# Stepwise substitutions in a minibinder for a PilZ domain-containing protein

The target was a PilZ domain-containing protein from Pseudomonadota.

Target sequence: MTNSSVERRKKTRLQCSEGFSASKLNNGTNEFELTSINYTHDGIALFKPQPLPDIDQFEISFDYVLDGETVRIERLPCAIVHVHDSDEGVMYGAAFKLEETSAKQIEDLIRIEEDIALKASMIV

Starting binder sequence: SIREEKERAKQELLELAEESGDPEDQEDVLMFLQFFAINMEPNEEGIRLMIRIMKVFMEAIEEKRRQQ

Here is the predicted structure of the unmutated complex.
Amino acid sequence: MTNSSVERRKKTRLQCSEGFSASKLNNGTNEFELTSINYTHDGIALFKPQPLPDIDQFEISFDYVLDGETVRIERLPCAIVHVHDSDEGVMYGAAFKLEETSAKQIEDLIRIEEDIALKASMIV
Amino acid sequence: SIREEKERAKQELLELAEESGDPEDQEDVLMFLQFFAINMEPNEEGIRLMIRIMKVFMEAIEEKRRQQ
């Protein structure tokens, strides 16, 4: 029996935010969860309601659901290259360090970018 | 409603990006909106977060224009 909260929680959680919504930054000591707001194969835009601590280097992890398959990016080295601080929160631009990344992981980053571009071309 | 508030914020963001005269702002806003459309509309808490993100985006565009 389908009800509002119980039955749809498993499907809705996958549908609402599990595609590509949350990214985890790790600085070796702490882990922070941020909202992913834009993506290319060489960088990602992120949002957090509260500022990150003053840290130079991060590793980022996130999942992307591609036609029912989960593509996982784990502990990808990145650097924060842009920051916009606002009363509503902080927007970050992170650049991936692709020279430190395996060929398979780079291929996966490109697959994600191609899928986003394909789906974006269908919206218009 | 929260969905109506989201649509108003989205329209305001699109208008601000267009008024900026910077094609990079327009492209960034479109990529953001397409990204959210592709990844499914979140629950009510996610919609509220999206509205907050759109407000930060608008403020960033306004700040850049003010510096010119």

Every structure here was predicted, and every binding outcome was inferred from those predictions rather than measured.

## Step 1: F32→L/F57→I/E59→N

The predicted binding verdict on F32→L/F57→I/E59→N was steady. The binder's smaller L32 only grazed target I37, I57 still rested on target M91, and the hydrogen bond from position 59 moved from target S86 to H84. Gains and losses may have cancelled out, and the starting sequence remained the working design.

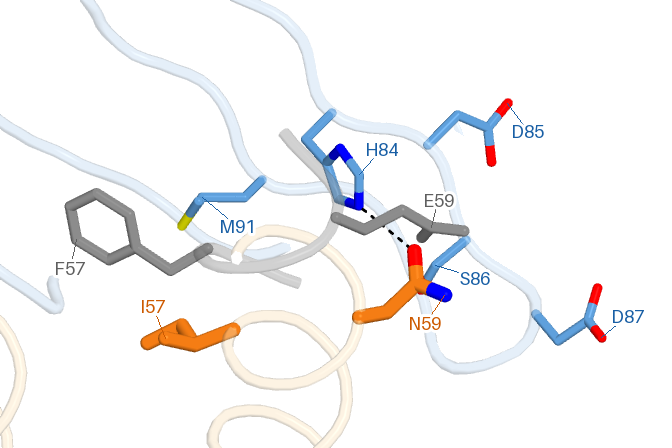
E59→N and F57→I near target H84, S86 and M91, with old side chains gray, new ones orange and target residues blue. In every panel, a dashed line is a polar contact in that particular model; the discussion ignores those that don't recur across predictions.

## Step 2: V56→I/F57→Y

For this binder, V56→I/F57→Y helped predicted binding. One carbon larger than valine, binder I56 kept target S86, E88 and M91 and also reached F47, H84 and G89. Binder Y57 held its ring against target M91 and added a hydrogen bond to target N38. Either extension could explain the gain, and both entered the working design.

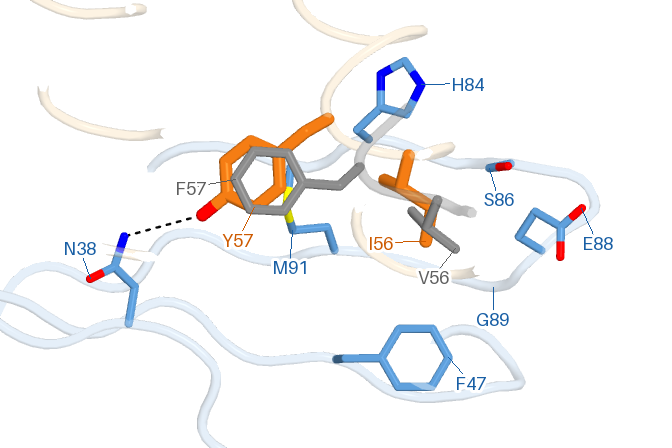
V56→I and F57→Y among target N38, F47, H84 and M91.

## Step 3: I38→L/L49→K/E59→H

Relative to the working design, I38→L/L49→K/E59→H sharply lowered predicted affinity and was discarded. Binder L38 kept isoleucine's partners, but K49 traded packing on target F47 for a hydrogen bond to target T35, and H59 lost the hydrogen bonds to target H84 and S86. Placing a charge at a hydrophobic contact was one plausible cost.

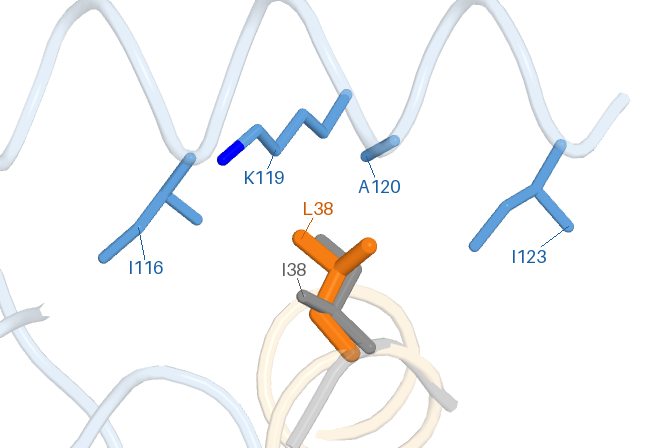
I38→L beside target I116, K119, A120 and I123.

## Step 4: A37→N/E59→D/E63→D

Modelled binding held steady with A37→N/E59→D/E63→D. Binder position 37 remained peripheral. Of the shortened acids, D59 kept its hydrogen bond to target H84 but not S86, while D63 merely leaned on H84. This suggested some latitude in these polar contacts. The working design was unchanged.

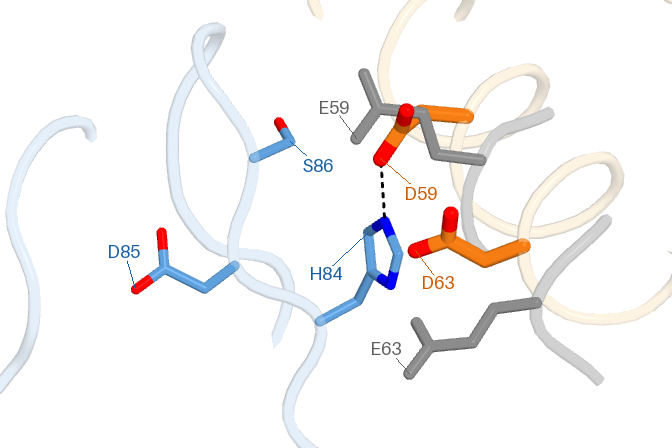
E59→D and E63→D beside target H84, D85 and S86.

## Step 5: F32→L/E41→A

F32→L/E41→A hindered predicted binding and was dropped. Binder position 32 made only glancing contact before and after, and position 41 had no stable partner. The cost may have been indirect, since binder D28 lost its backbone hydrogen bond to target N38, and binder F35 came away from target Y39 and I116.

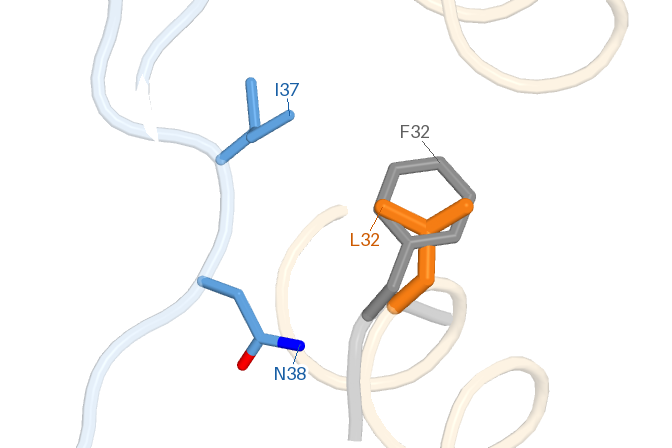
F32→L next to target I37 and N38.

## Step 6: K6→F/I38→N/E63→R

Against the working design, K6→F/I38→N/E63→R lowered computed affinity and was not kept. Binder I38 had nestled against target I116, K119, A120 and I123, whereas asparagine only brushed K119, perhaps being too polar for that surface. Binder position 63 also lost its hydrogen bond to target H84, and the binder shifted on the target. Its position 6 stayed outside the interface.

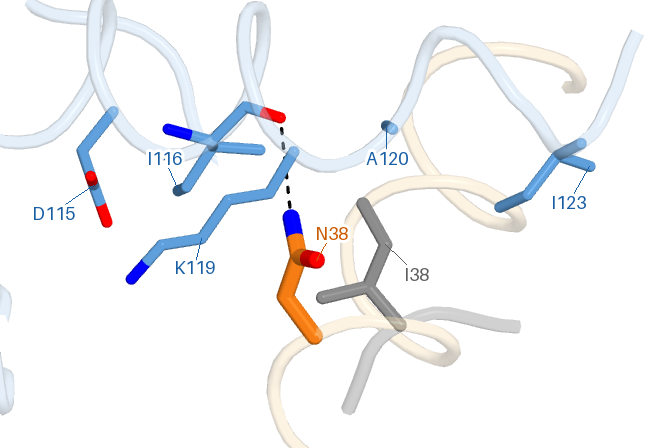
I38→N facing target I116, K119, A120 and I123.

## Step 7: R52→W/E63→H

Predicted binding worsened greatly with R52→W/E63→H, which was rejected. Binder R52 had formed a salt bridge with target E88 and a hydrogen bond to its backbone, while binder E63 had bonded to target H84. The variant could not be placed reliably, so a poor fit of bulky, neutral tryptophan was only a possible explanation.

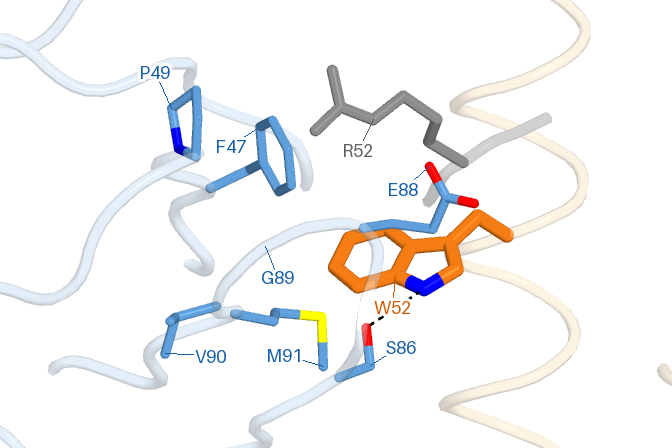
R52→W near target F47, E88 and G89.

## Step 8: F35→T/R52→H

For this binder, F35→T/R52→H severely hindered modelled binding and was set aside. The ring of binder F35 had spanned target F20, S36, I37, N38, Y39 and I116. Threonine probably could not cover that surface, and histidine lacks arginine's reach, but no dependable structure emerged to show what happened.

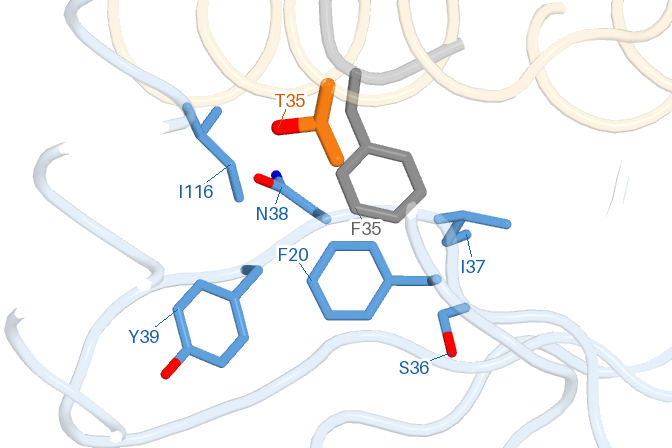
F35→T among target F20, I37, Y39 and I116.

## Step 9: M31→G/M40→F/E41→A

With the working design as the baseline, M31→G/M40→F/E41→A raised predicted affinity. In the binder's loop, F40 settled against target T35, which methionine had only skimmed, and A41 came lightly against target E18. Binder position 31 remained marginal. Better packing or the removal of an acid near E18 may have helped, though neither was tested alone. All three substitutions were carried forward.

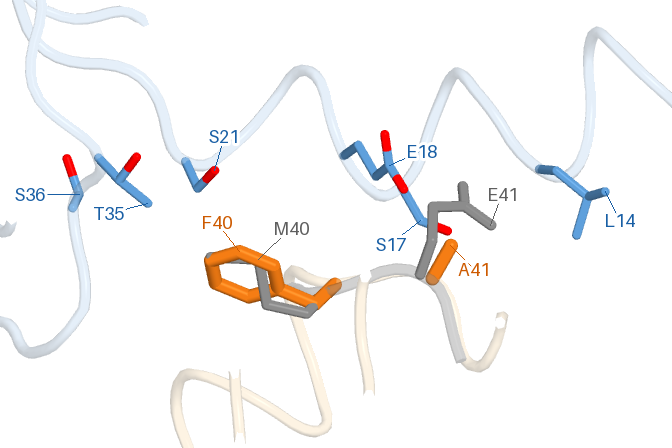
M40→F and E41→A near target E18, S21 and T35.

## Step 10: I38→E/K55→R/Y57→L

The computed verdict on I38→E/K55→R/Y57→L was much worse binding, so the working design stood. No trustworthy arrangement of the complex was found. Glutamate would have brought a charge to the patch around target I116 and A120, and leucine could not supply tyrosine's hydrogen bond to target N38. Arginine preserved the positive charge that had lain beside target E88.

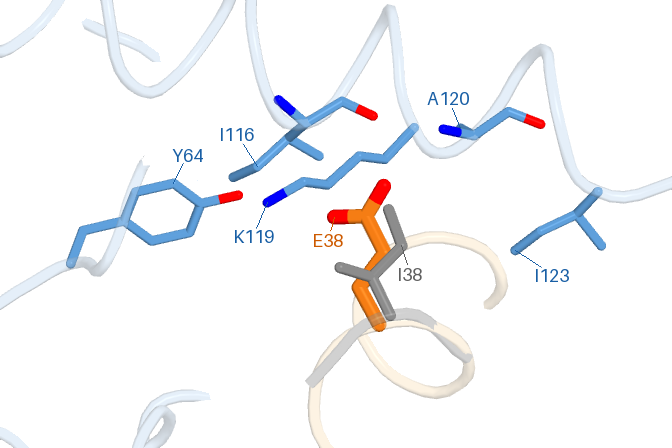
I38→E, overlaid on the earlier design's pose, near target I116, K119 and A120.

## Step 11: F40→T/K55→R/Y57→L

F40→T/K55→R/Y57→L strongly hindered predicted binding and was discarded. Binder position 40 let go of target T35, and position 55 let go of target E88. Binder L57 still met target M91 but offered no hydrogen bond to N38. Because binder I38 was intact here, the previous loss need not have come from glutamate alone.

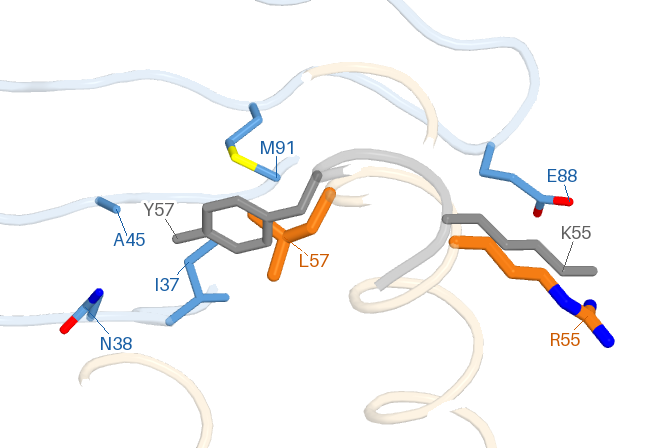
Y57→L and K55→R near target N38, E88 and M91.

## Step 12: F40→I/I56→V

Compared with the working design, F40→I/I56→V lowered expected affinity and was not adopted. Returning binder position 56 to valine gave up target F47, H84 and G89, and binder I40 lay against target S21 instead of T35. This supported the value of the larger side chain at 56, although the loop substitution may have contributed.

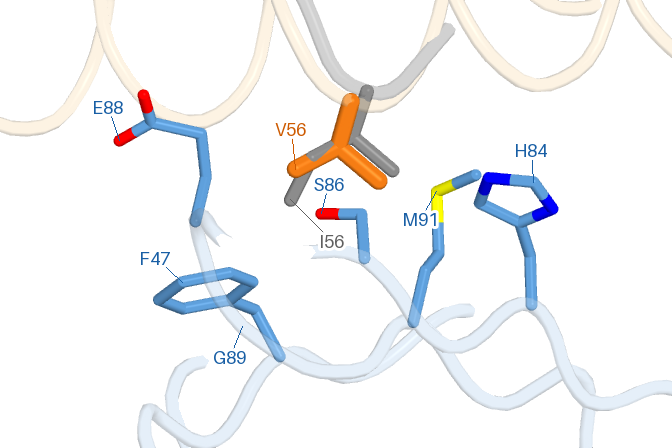
I56→V among target F47, H84, G89 and M91.

## Step 13: F35→Y/R52→P

Modelled binding worsened markedly with F35→Y/R52→P, and the pair was dropped. Binder Y35 retained the ring's contacts and added a hydrogen bond to target S21. Binder P52 touched target E88 without the salt bridge or hydrogen bond. Proline tends to disrupt helices, making it the likelier cause here, but tyrosine could not be cleared.

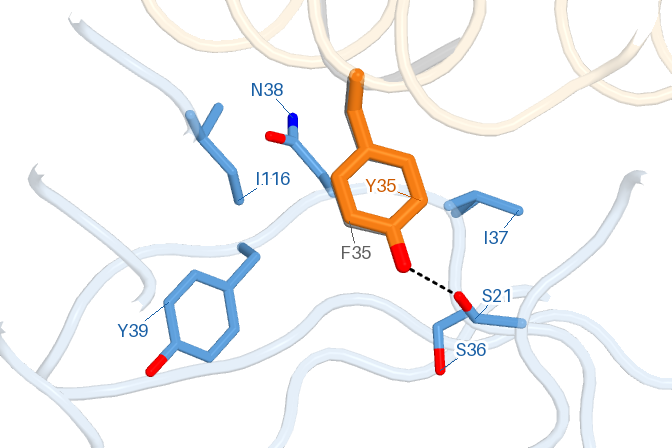
F35→Y near target S21, I37, Y39 and I116.

## Step 14: G46→R/R52→K

For this binder, G46→R/R52→K helped predicted binding, and both joined the working design. The contacts did not explain why: binder R46 had no stable target partner, and K52 lay against target E88 without arginine's salt bridge or hydrogen bond. Replacing a flexible glycine may have steadied the binder's third helix.

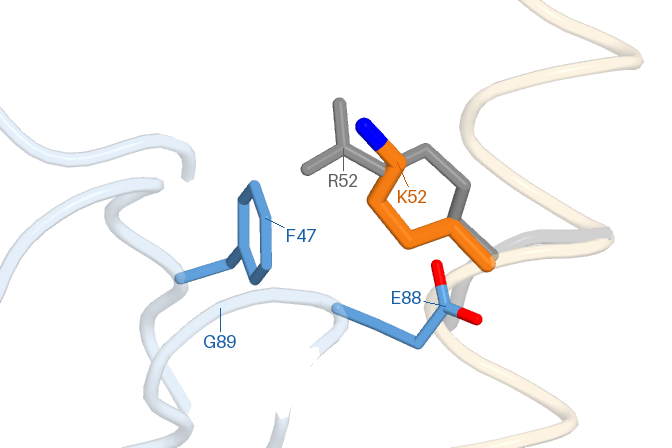
R52→K beside target F47, E88 and G89.

## Step 15: N43→T/R46→N/K52→R

N43→T/R46→N/K52→R kept predicted affinity near that of the working design, which was retained. Binder R52 regained its salt bridge and hydrogen bond with target E88, while binder positions 43 and 46 stayed out of steady contact. Either those bonds added little or the accompanying substitutions offset them.

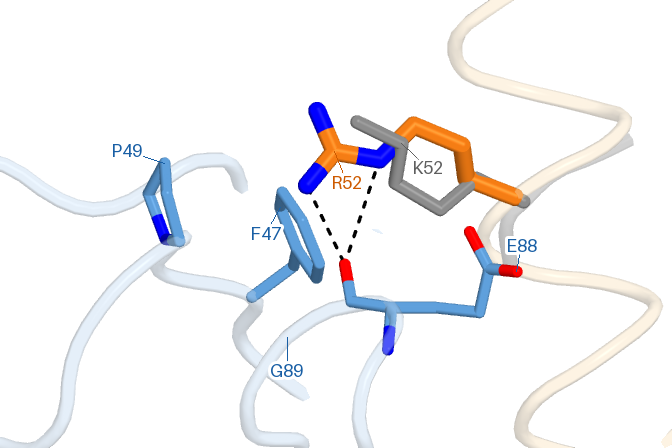
K52→R beside target F47, P49, E88 and G89.

## Step 16: F35→A/R46→T/K52→L

The predicted verdict on F35→A/R46→T/K52→L was far weaker binding, and it was rejected. Alanine removed the binder's broadly packed ring, leucine removed a positive charge beside target E88, and threonine is a poorer helix former than arginine. Without a reliable model of the complex, these remained candidate causes.

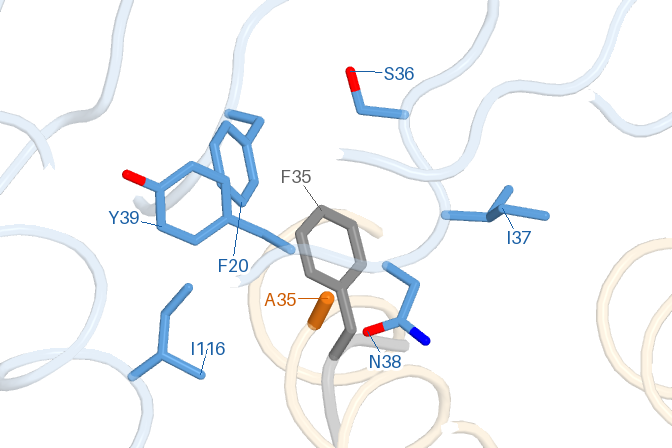
F35→A among target F20, I37, Y39 and I116.

## The final design

The best design carried M31→G/M40→F/E41→A/G46→R/R52→K/V56→I/F57→Y, accumulated in steps 2, 9 and 14. It had a confidently modelled interface and was predicted to bind far better than the start.

Final binder sequence: SIREEKERAKQELLELAEESGDPEDQEDVLGFLQFFAINFAPNEERIRLMIKIMKIYMEAIEEKRRQQ

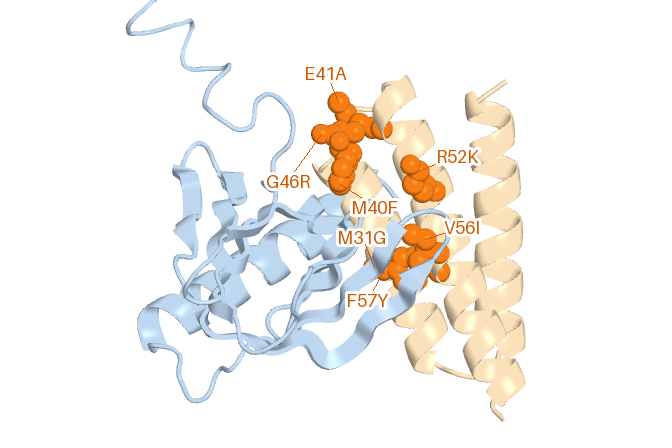
The final complex, with the target pale blue, the binder pale orange and side chains that differ from the start as orange spheres.

## What this target wants from a binder

The predictions favored hydrophobic packing from the binder's second and third helices. On the second, they favored phenylalanine at 35, covering target F20, S36 to Y39 and I116, and isoleucine at 38, against target I116, K119 and A120. On the third, binder L49, I53 and I56 gathered around target F47, with I56 extending to H84 and M91. Tyrosine at binder position 57 combined packing on target M91 with a hydrogen bond to N38, and phenylalanine at 40 brought the binder's loop against target T35.

Around this core, the favored binders had lysine or arginine at 52 and lysine at 55, facing target E88. Acids of either length were tolerated at binder positions 59 and 63, near target H84.

The predictions disfavored binders with small residues at 35, polar or charged ones at 38 or 49, leucine at 57 together with arginine at 55, or tryptophan, histidine, proline or leucine at 52. Since substitutions always came in groups, each of these preferences was an inference from combinations.